Researcher: The site on this DUF4176 domain-containing protein from Eubacteriales mixes oily and aromatic side chains with charged groups and exposed backbone. A nanobody has to bury the former without leaving the latter short of partners.

The target sequence is: MKKYLPLGSIVLLKNGTKRVMIYGRKQLQMGTDKEWDYIACLYPEGNISEEYMYLFNHDQIDKVFFVGYQDEDEKNFLEKYLLVSKDNNTPDPVSEFL

The starting nanobody is: QVQLVETGGGLVQTGGSLRLSCKASGRTSSLSTMGWFRQAPGKERDFVAKIITRDDSTTYADSVKGRFTISRDNASNMVYLLMNNLKPEDTAVYYCAAINYMLVDDEDPDNYSYWGQGTQVTVSS

Predicted structure:
Amino acid sequence: MKKYLPLGSIVLLKNGTKRVMIYGRKQLQMGTDKEWDYIACLYPEGNISEEYMYLFNHDQIDKVFFVGYQDEDEKNFLEKYLLVSKDNNTPDPVSEFL
Amino acid sequence: QVQLVETGGGLVQTGGSLRLSCKASGRTSSLSTMGWFRQAPGKERDFVAKIITRDDSTTYADSVKGRFTISRDNASNMVYLLMNNLKPEDTAVYYCAAINYMLVDDEDPDNYSYWGQGTQVTVSS
């Protein structure tokens, strides 16, 4: 089952040393046809420059430090747009927090 | 946009050395990672080396460690690959590549946004 952390979530990536904050989901990588589950900036610095934009998929998250704000609008957006996936039936170790 | 142009390829004998150069132009301040890949005839593009633009930390494929050195000159927007002790199996088209994102898997060529045209390196026996 595909899971998306809400915007504002703070995570550590596998092999990463710095925490990042998710500010976008289902992101297209400019210059390619690849789609990524997340785009993030450094935490707590924020999006201080373009070279610190992180792209990754849910299975590349090592640890979740904070799950971002969730309300009815976030849940509706998740169900209507993000979880409508063409493929994926593979659960992953961090999926329990959606 | 970013454009990358490689120079310095050629024919060299086994045990010889070459230095490849890559000039980056355009919106280069956004680049997070620059690297070199190579493609032998009939093979997929393989990772050779990368350099992280913030701190100049470097990573090498196992097959080139101790023989190849990646470096860069930020003032001139140049990236170099010094290749020593060349072997026939190093024969390939060498590509300079760059990304403007931090990625967990930045050794996969499919994750790189910008590519040079390639420069041929041929190592004769």
């Amino acid at each position: 089952m595909k899971k998306y952390l809400p915007l504002g979530s703070i995570v550590l990536l596998k092999n990463g040393t710095k925490r990042v904050m998710i500010y976008g989901r289902k992101q297209l990588q400019m210059g390619t046809d690849k789609e990524w589950d997340y785009i993030a900036c450094l935490y707590p610095e924020g999006n201080i420059s373009e070279e610190y934009m992180y792209l990754f998929n849910h299975d590349q998250i090592d640890k979740v430090f904070f799950v971002g704000y969730q309300d009815e609008d976030e849940k509706n957006f998740l169900e209507k747009y993000l979880l409508v996936s063409k493929d994926n039936n593979t659960p992953d170790p961090v999926s329990e927090f959606l | 946009q970013v454009q990358l142009v490689e120079t310095g390829g050629g024919l060299v004998q086994t045990g010889g050395s070459l230095r490849l150069s890559c000039k980056a132009s355009g919106r280069t301040s956004s680049l997070s990672t620059m690297g070199w890949f190579r493609q032998a005839p009939g093979k997929e593009r393989d990772f050779v080396a990368k350099i992280i633009t913030r701190d100049d930390s470097t990573t090498y494929a196992d097959s080139v460690k101790g023989r190849f050195t990646i470096s860069r000159d930020n003032a001139s927007n140049m990236v170099y690959l010094l290749m020593n002790n060349l072997k026939p199996e190093d024969t390939a088209v060498y590509y300079c590549a760059a990304i403007n994102y931090m990625l967990v898997d930045d050794e996969d060529p499919d994750n790189y946004s910008y590519w040079g045209q390639g420069t041929q390196v041929t190592v004769s026996s």

Modeller: Every structure and outcome here is computed, and none is measured. Numbering runs sequentially along each chain, with no antibody scheme. Mutations are always in the binder, and each variant is made from, and compared with, the running best.

Researcher: Would p.Asp105Ala, in CDR3, strengthen the binder's grip?

Modeller: No, it is predicted to weaken it. Asp105 only grazes target Gln60, yet the alanine variant has no reliable pose. So slight a contact doesn't explain the loss, and the starting design stays.

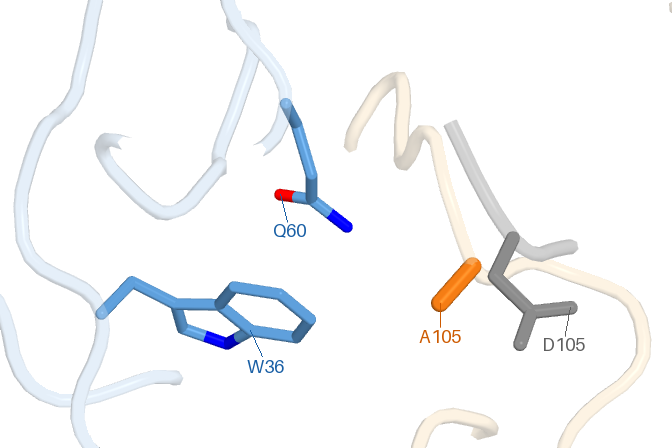
p.Asp105Ala near target Trp36 and Gln60, with the old side chain gray, the new one orange and target residues blue. Only one of the repeated predictions is pictured each time, with dashes for its possible hydrogen bonds; the text counts only contacts that most of the models share.

Researcher: Does p.Ser113Arg, also in CDR3, reduce the hold?

Modeller: Yes, the predicted hold is reduced. Ser113 hydrogen-bonds to target Gln29 and the Met30 backbone, and rests on Gly31. With arginine the binder cannot be placed confidently, perhaps because a long side chain has no room against that loop.

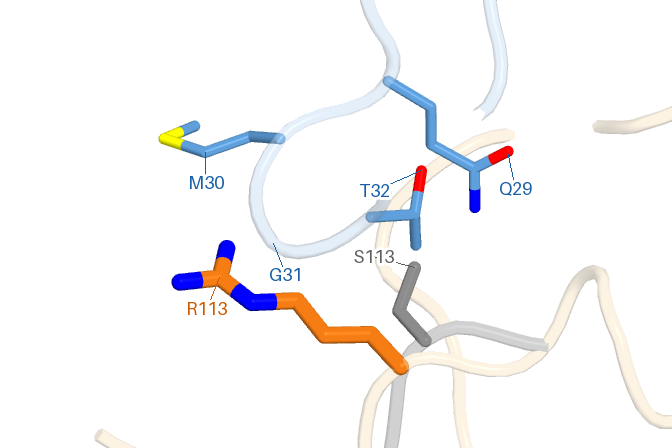
p.Ser113Arg beside target Gln29, Met30, Gly31 and Thr32.

Researcher: Rate p.Met102Ile, in CDR3, as positive, negative or null for affinity.

Modeller: Positive, by prediction, and it becomes the running best. Met102 pairs its backbone with target Met53 and Leu55 and lies against Tyr54. Isoleucine keeps all that and adds target Tyr52. Its branched side chain favors an extended backbone, which may suit the pairing. The gain comes even though binder Ser32 leaves target Glu51 and binder Val104 leaves target Leu13.

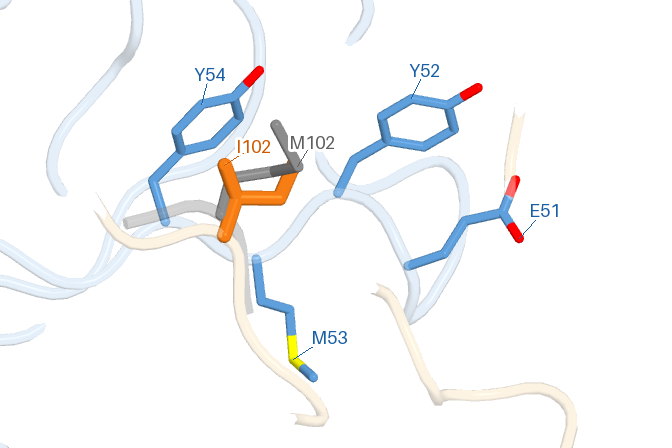
p.Met102Ile with target Glu51, Tyr52, Met53 and Tyr54.

Researcher: Would p.Tyr101Arg, next door, tighten the grip?

Modeller: No, predicted binding is far weaker. Tyr101 nestles among target Gln29, Ile39, Met53 and Leu55, a mostly nonpolar patch. Arginine yields no trustworthy pose, plausibly because it brings a charge where a flat ring fits.

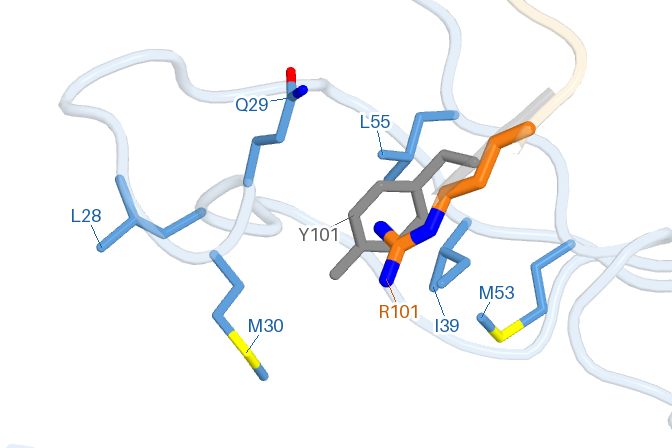
p.Tyr101Arg among target Leu28, Gln29, Met30, Ile39, Met53 and Leu55.

Researcher: Does p.Ser113Ala loosen the hold?

Modeller: No, the modelled hold becomes much firmer, and this is the new running best. Alanine gives up serine's hydrogen bonds to target Gln29 and Met30 but stays against Gly31. Meanwhile binder Asn100 gains a bond to the target's Met30 backbone, and binder Val104 regains target Leu13. I infer that dropping the hydroxyl lets Asn100 take over and the loop settle better.

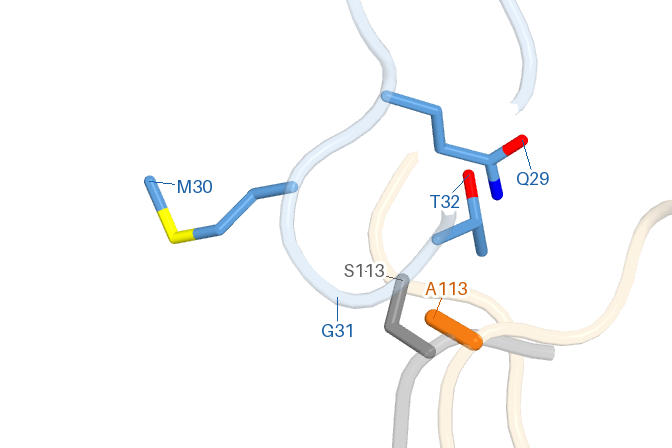
p.Ser113Ala beside target Gln29, Met30, Gly31 and Thr32.

Researcher: How does p.Ile102Tyr rate for affinity?

Modeller: Strongly negative, as computed. Tyrosine keeps the backbone pairing and the contacts with target Tyr52 and Tyr54, and even reaches Glu51. But binder Tyr101 loses touch with target Met30, so the bulky ring may displace its neighbor.

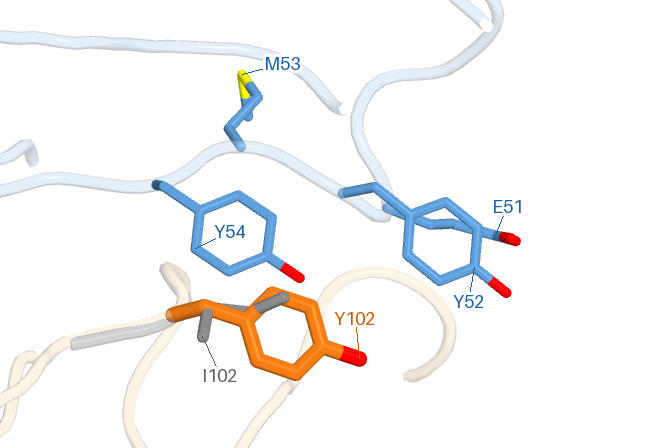
p.Ile102Tyr with target Glu51, Tyr52, Met53 and Tyr54.

Researcher: Would p.Tyr112Gly, in CDR3, strengthen binding?

Modeller: No, it is expected to weaken it greatly. Tyr112 merely brushes target Thr32, yet glycine leaves the pose uncertain. That contact can hardly account for it. The ring may support the binder's own loop, which glycine would make floppier.

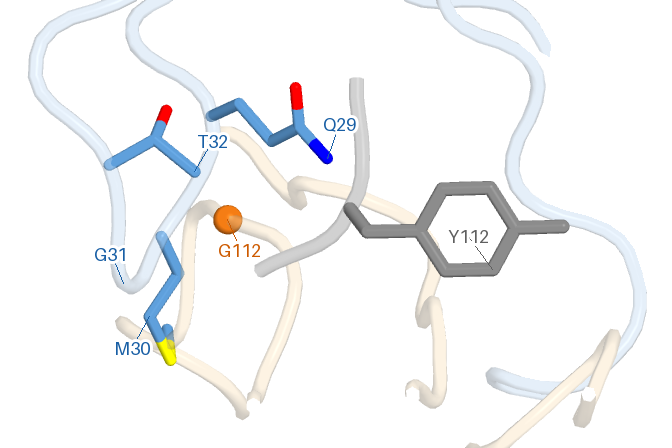
p.Tyr112Gly laid onto the earlier design's pose, near target Gln29, Met30, Gly31 and Thr32.

Researcher: Does p.Asn100Phe/p.Asp110Thr, both in CDR3, reduce the hold?

Modeller: Yes, sharply in the prediction, with no dependable pose. Asn100 hydrogen-bonds to target Gln29 and the Met30 backbone, which phenylalanine's side chain cannot do, while Asp110 only skims target Lys34. Losing those bonds is a plausible cause, but the mutations come together and neither can be singled out.

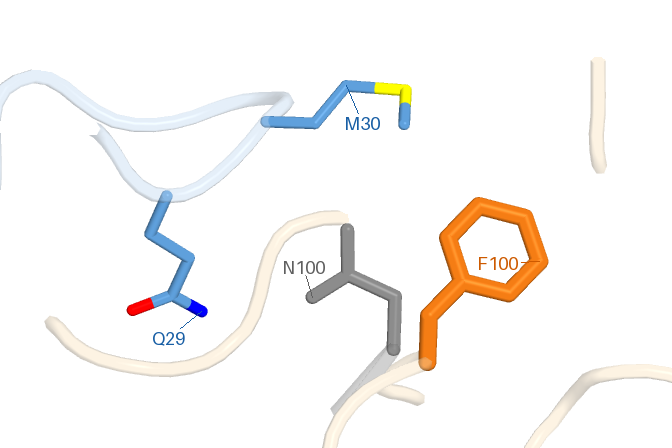
p.Asn100Phe beside target Gln29 and Met30.

Researcher: Is p.Asn111Gly, in the same loop, positive, negative or null?

Modeller: Very negative for predicted affinity. Asn111 bonds to target Gln29 through its backbone, hydrogen-bonds to Lys34, and leans on Lys34 and Trp36. Glycine gives no convincing pose, probably because it both removes the side chain and loosens the backbone.

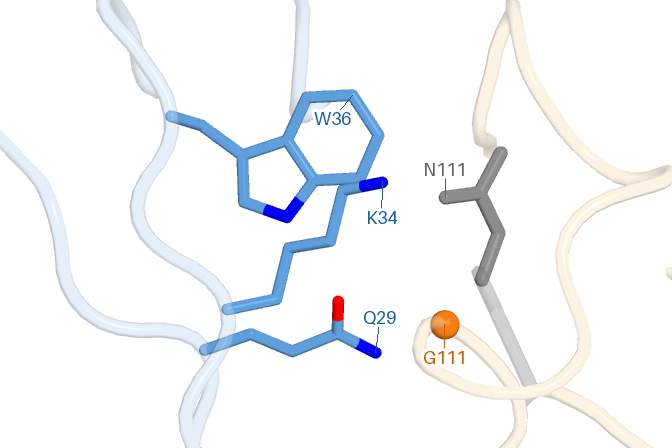
p.Asn111Gly with target Gln29, Lys34 and Trp36.

Researcher: Would p.Arg54Leu/p.Val104Ile, in CDR2 and CDR3, improve the grip?

Modeller: No, the computed grip is much weaker. Leucine lies on target Tyr52 as arginine does. Ile104 keeps target Leu13 but trades Gln60 for Tyr54, and binder Tyr101 loses target Met30. CDR3 may be shifting, though the loss can't be assigned to either mutation.

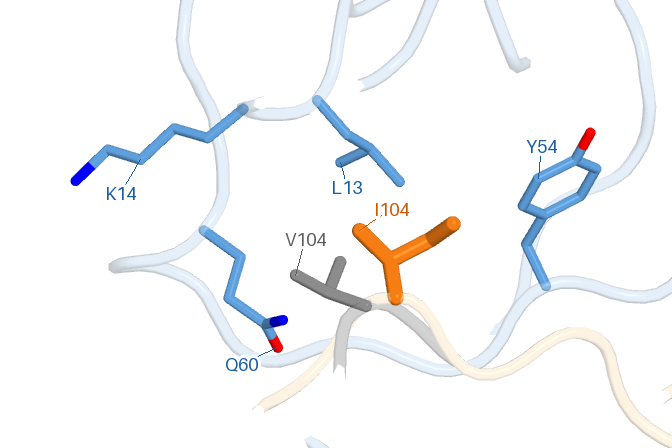
p.Val104Ile among target Leu13, Lys14, Tyr54 and Gln60.

Researcher: Does p.Leu103Pro, in CDR3, weaken the hold?

Modeller: Yes, the predicted hold drops steeply, and no pose is convincing. Leu103 sits against target Trp36 and Leu55. Proline has less reach and restricts the backbone, which could upset the pairing made by binder Ile102.

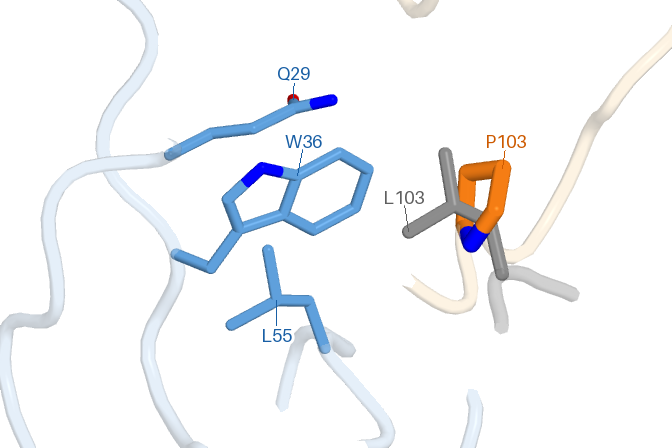
p.Leu103Pro laid onto the earlier design's pose, with target Gln29, Trp36 and Leu55.

Researcher: How would you rate p.Leu103Ile?

Modeller: Positive in the model, and it becomes the running best. Isoleucine meets the same target Trp36 and Leu55, while binder Val104 stops packing against target Leu13 and Gln60. The contacts don't explain the gain, though branching near the backbone may steady this extended stretch.

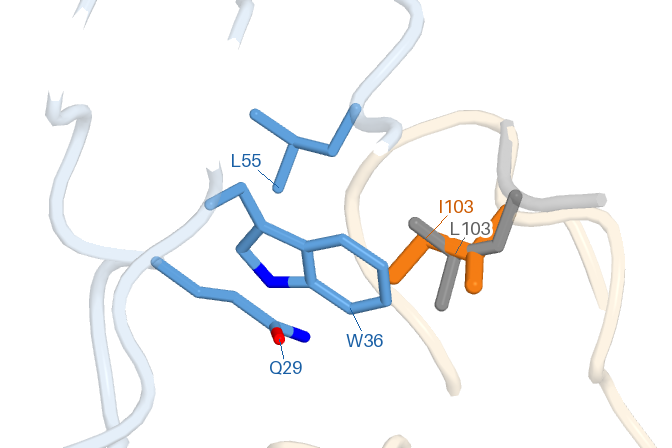
p.Leu103Ile with target Gln29, Trp36 and Leu55.

Researcher: Would p.Tyr112His strengthen the grip?

Modeller: No, predicted binding stays roughly where it was, so the running best keeps tyrosine. Histidine grazes target Thr32 just as tyrosine does. Given the glycine result, either ring may be enough to support the loop.

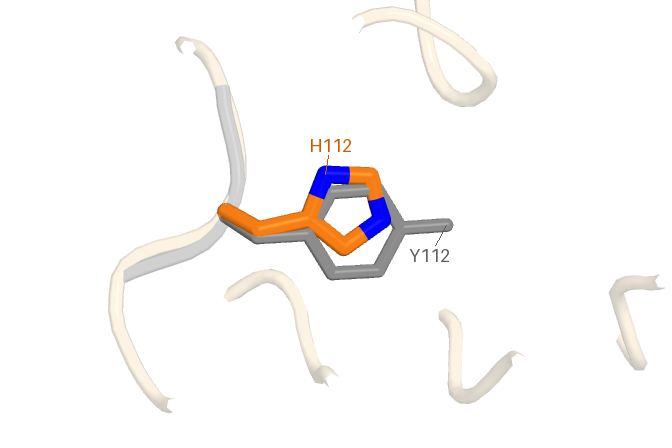
p.Tyr112His, with no target residue close enough to be drawn.

Researcher: Does p.Ile102Ala reduce the hold?

Modeller: Yes, by a wide predicted margin. The backbone pairing and the contact with target Tyr54 survive, but Tyr52 is lost. Methionine also misses Tyr52, while tyrosine reaches it and still fares badly, so the position seems to favor a medium, branched side chain.

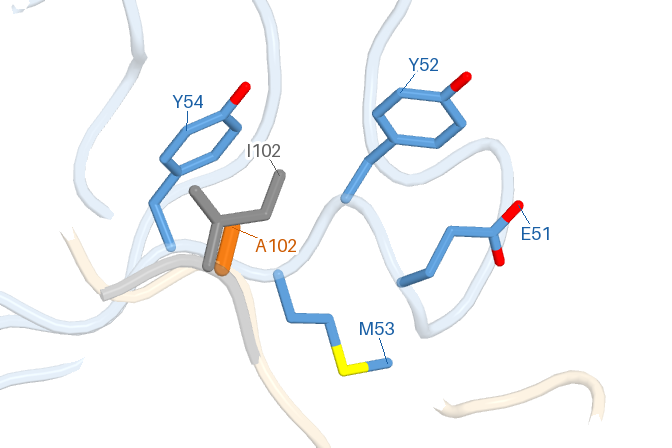
p.Ile102Ala with target Glu51, Tyr52, Met53 and Tyr54.

Researcher: Rate p.Asn100Gln/p.Val104Asp for affinity.

Modeller: Negative, as modelled. The longer glutamine lies against target Met53 and forgoes asparagine's bonds to Gln29 and Met30. Val104 only brushes target Gln60, whereas aspartate hydrogen-bonds to target Asn15. The new bond may not repay those lost, but the individual effects aren't separable.

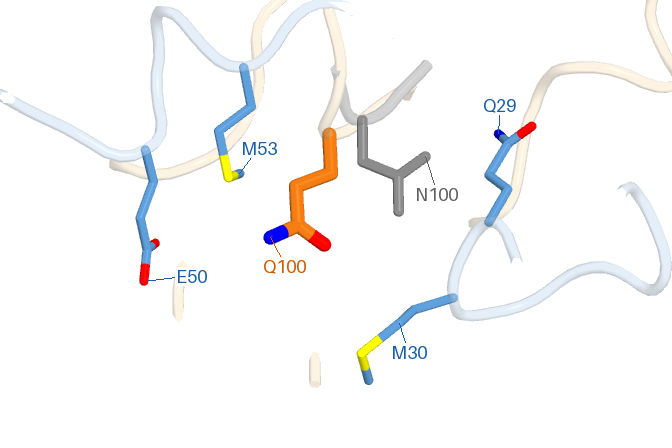
p.Asn100Gln among target Gln29, Met30, Glu50 and Met53.

Researcher: Would p.Ala113Gln make the grip stronger?

Modeller: No, it is predicted to be far weaker. Ala113 now lightly touches the target loop from Gln29 to Thr32. Glutamine bonds to the Met30 backbone there, but binder Asn100 loses its bonds to target Gln29 and Met30, and binder Tyr101 slips off Met30. As with serine, a polar side chain here seems to compete with Asn100.

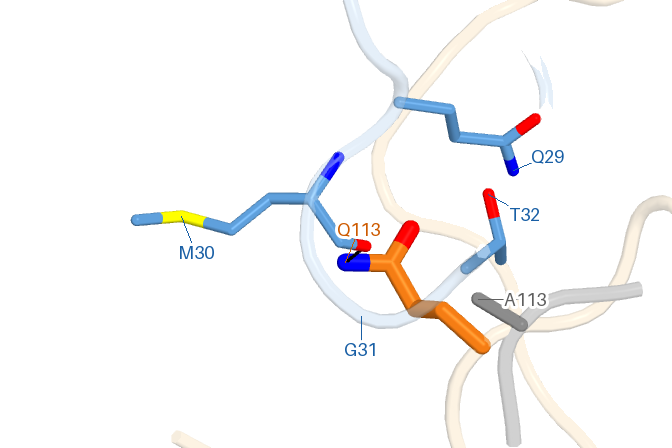
p.Ala113Gln beside target Gln29, Met30, Gly31 and Thr32.

Researcher: Does p.Arg27Lys, in CDR1, loosen the hold?

Modeller: No, the computed hold is about the same, and arginine stays. Lysine preserves the salt bridge to target Glu50, although binder Ser30 loses contact with that glutamate. Either positive side chain appears to serve.

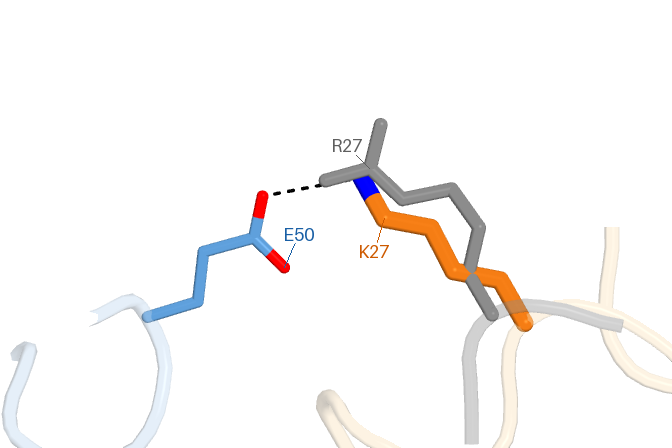
p.Arg27Lys facing target Glu50.

Researcher: Is p.Ser32Thr/p.Tyr112His, in CDR1 and CDR3, positive, negative or null?

Modeller: Positive for predicted affinity, and both mutations enter the running best. Binder Ser32 has no lasting target contact, whereas threonine, with its extra methyl, rests on target Glu51. His112 no longer keeps a steady contact. Since histidine alone changes little, threonine is the likelier source of the gain, though the two may cooperate.

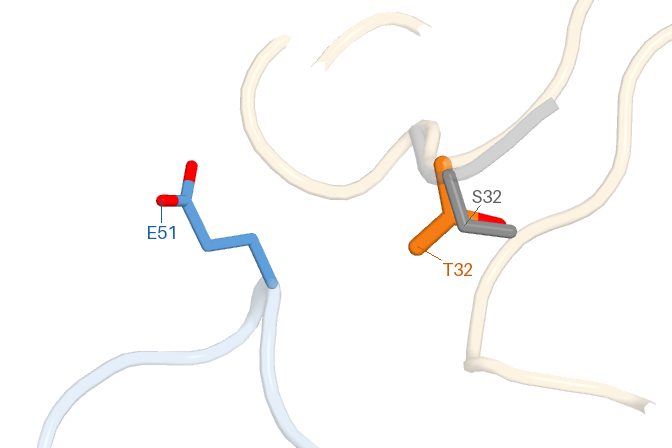
p.Ser32Thr beside target Glu51.

Researcher: Would p.Tyr101Gly strengthen the grip?

Modeller: No, it greatly weakens the predicted grip, and the pose becomes unreliable. Glycine removes the ring that lies among target Gln29, Met30, Ile39, Met53 and Leu55. Together with the arginine result, this suggests that the patch needs a large, uncharged side chain.

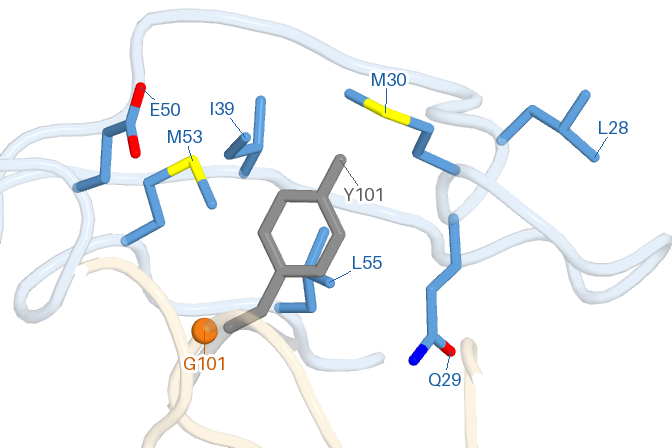
p.Tyr101Gly among target Leu28, Gln29, Met30, Ile39, Glu50, Met53 and Leu55.

Researcher: Which design is best overall?

Modeller: The one carrying p.Ser32Thr/p.Met102Ile/p.Leu103Ile/p.Tyr112His/p.Ser113Ala. It is predicted to bind far better than the start, with a confidently modelled interface.

Its sequence is: QVQLVETGGGLVQTGGSLRLSCKASGRTSSLTTMGWFRQAPGKERDFVAKIITRDDSTTYADSVKGRFTISRDNASNMVYLLMNNLKPEDTAVYYCAAINYIIVDDEDPDNHAYWGQGTQVTVSS

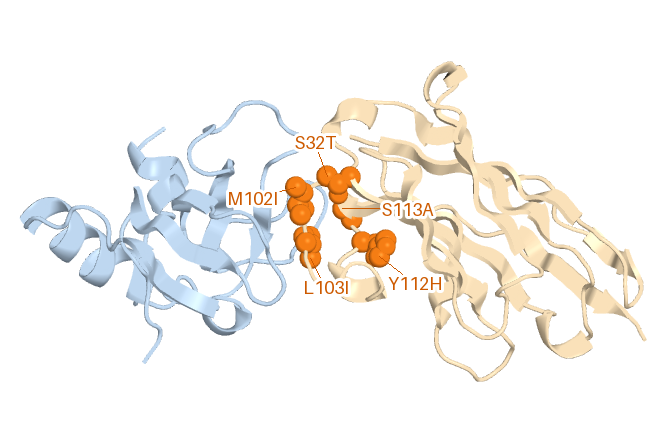
The whole final complex, with the target pale blue, the binder pale orange and the side chains that differ from the start as orange spheres.

Researcher: What does this target want from a binder?

Modeller: The predictions favor a nonpolar CDR3 core. Binder Tyr101 covers the patch around target Ile39, Met53 and Leu55. Ile102 pairs its backbone with target Met53 and Leu55 while lying on Tyr52 and Tyr54, and Ile103 meets target Trp36 and Leu55.

Around that core, they favor keeping binder Asn100 for its bonds to target Gln29 and Met30, with a small, nonpolar Ala113 leaving it room. Binder Asn111 ties in target Gln29, Lys34 and Trp36. A ring at binder position 112 and aspartate at 105 are worth keeping despite little direct contact. At the rim, a positive side chain at binder position 27 meets target Glu50, and binder Thr32 rests on target Glu51.

They disfavor arginine at binder position 101, a tiny or bulky side chain at 102, proline at 103, long polar side chains at 113, and glycine at 101, 111 or 112. An added hydrogen bond or contact can come with a worse prediction when neighboring residues lose theirs.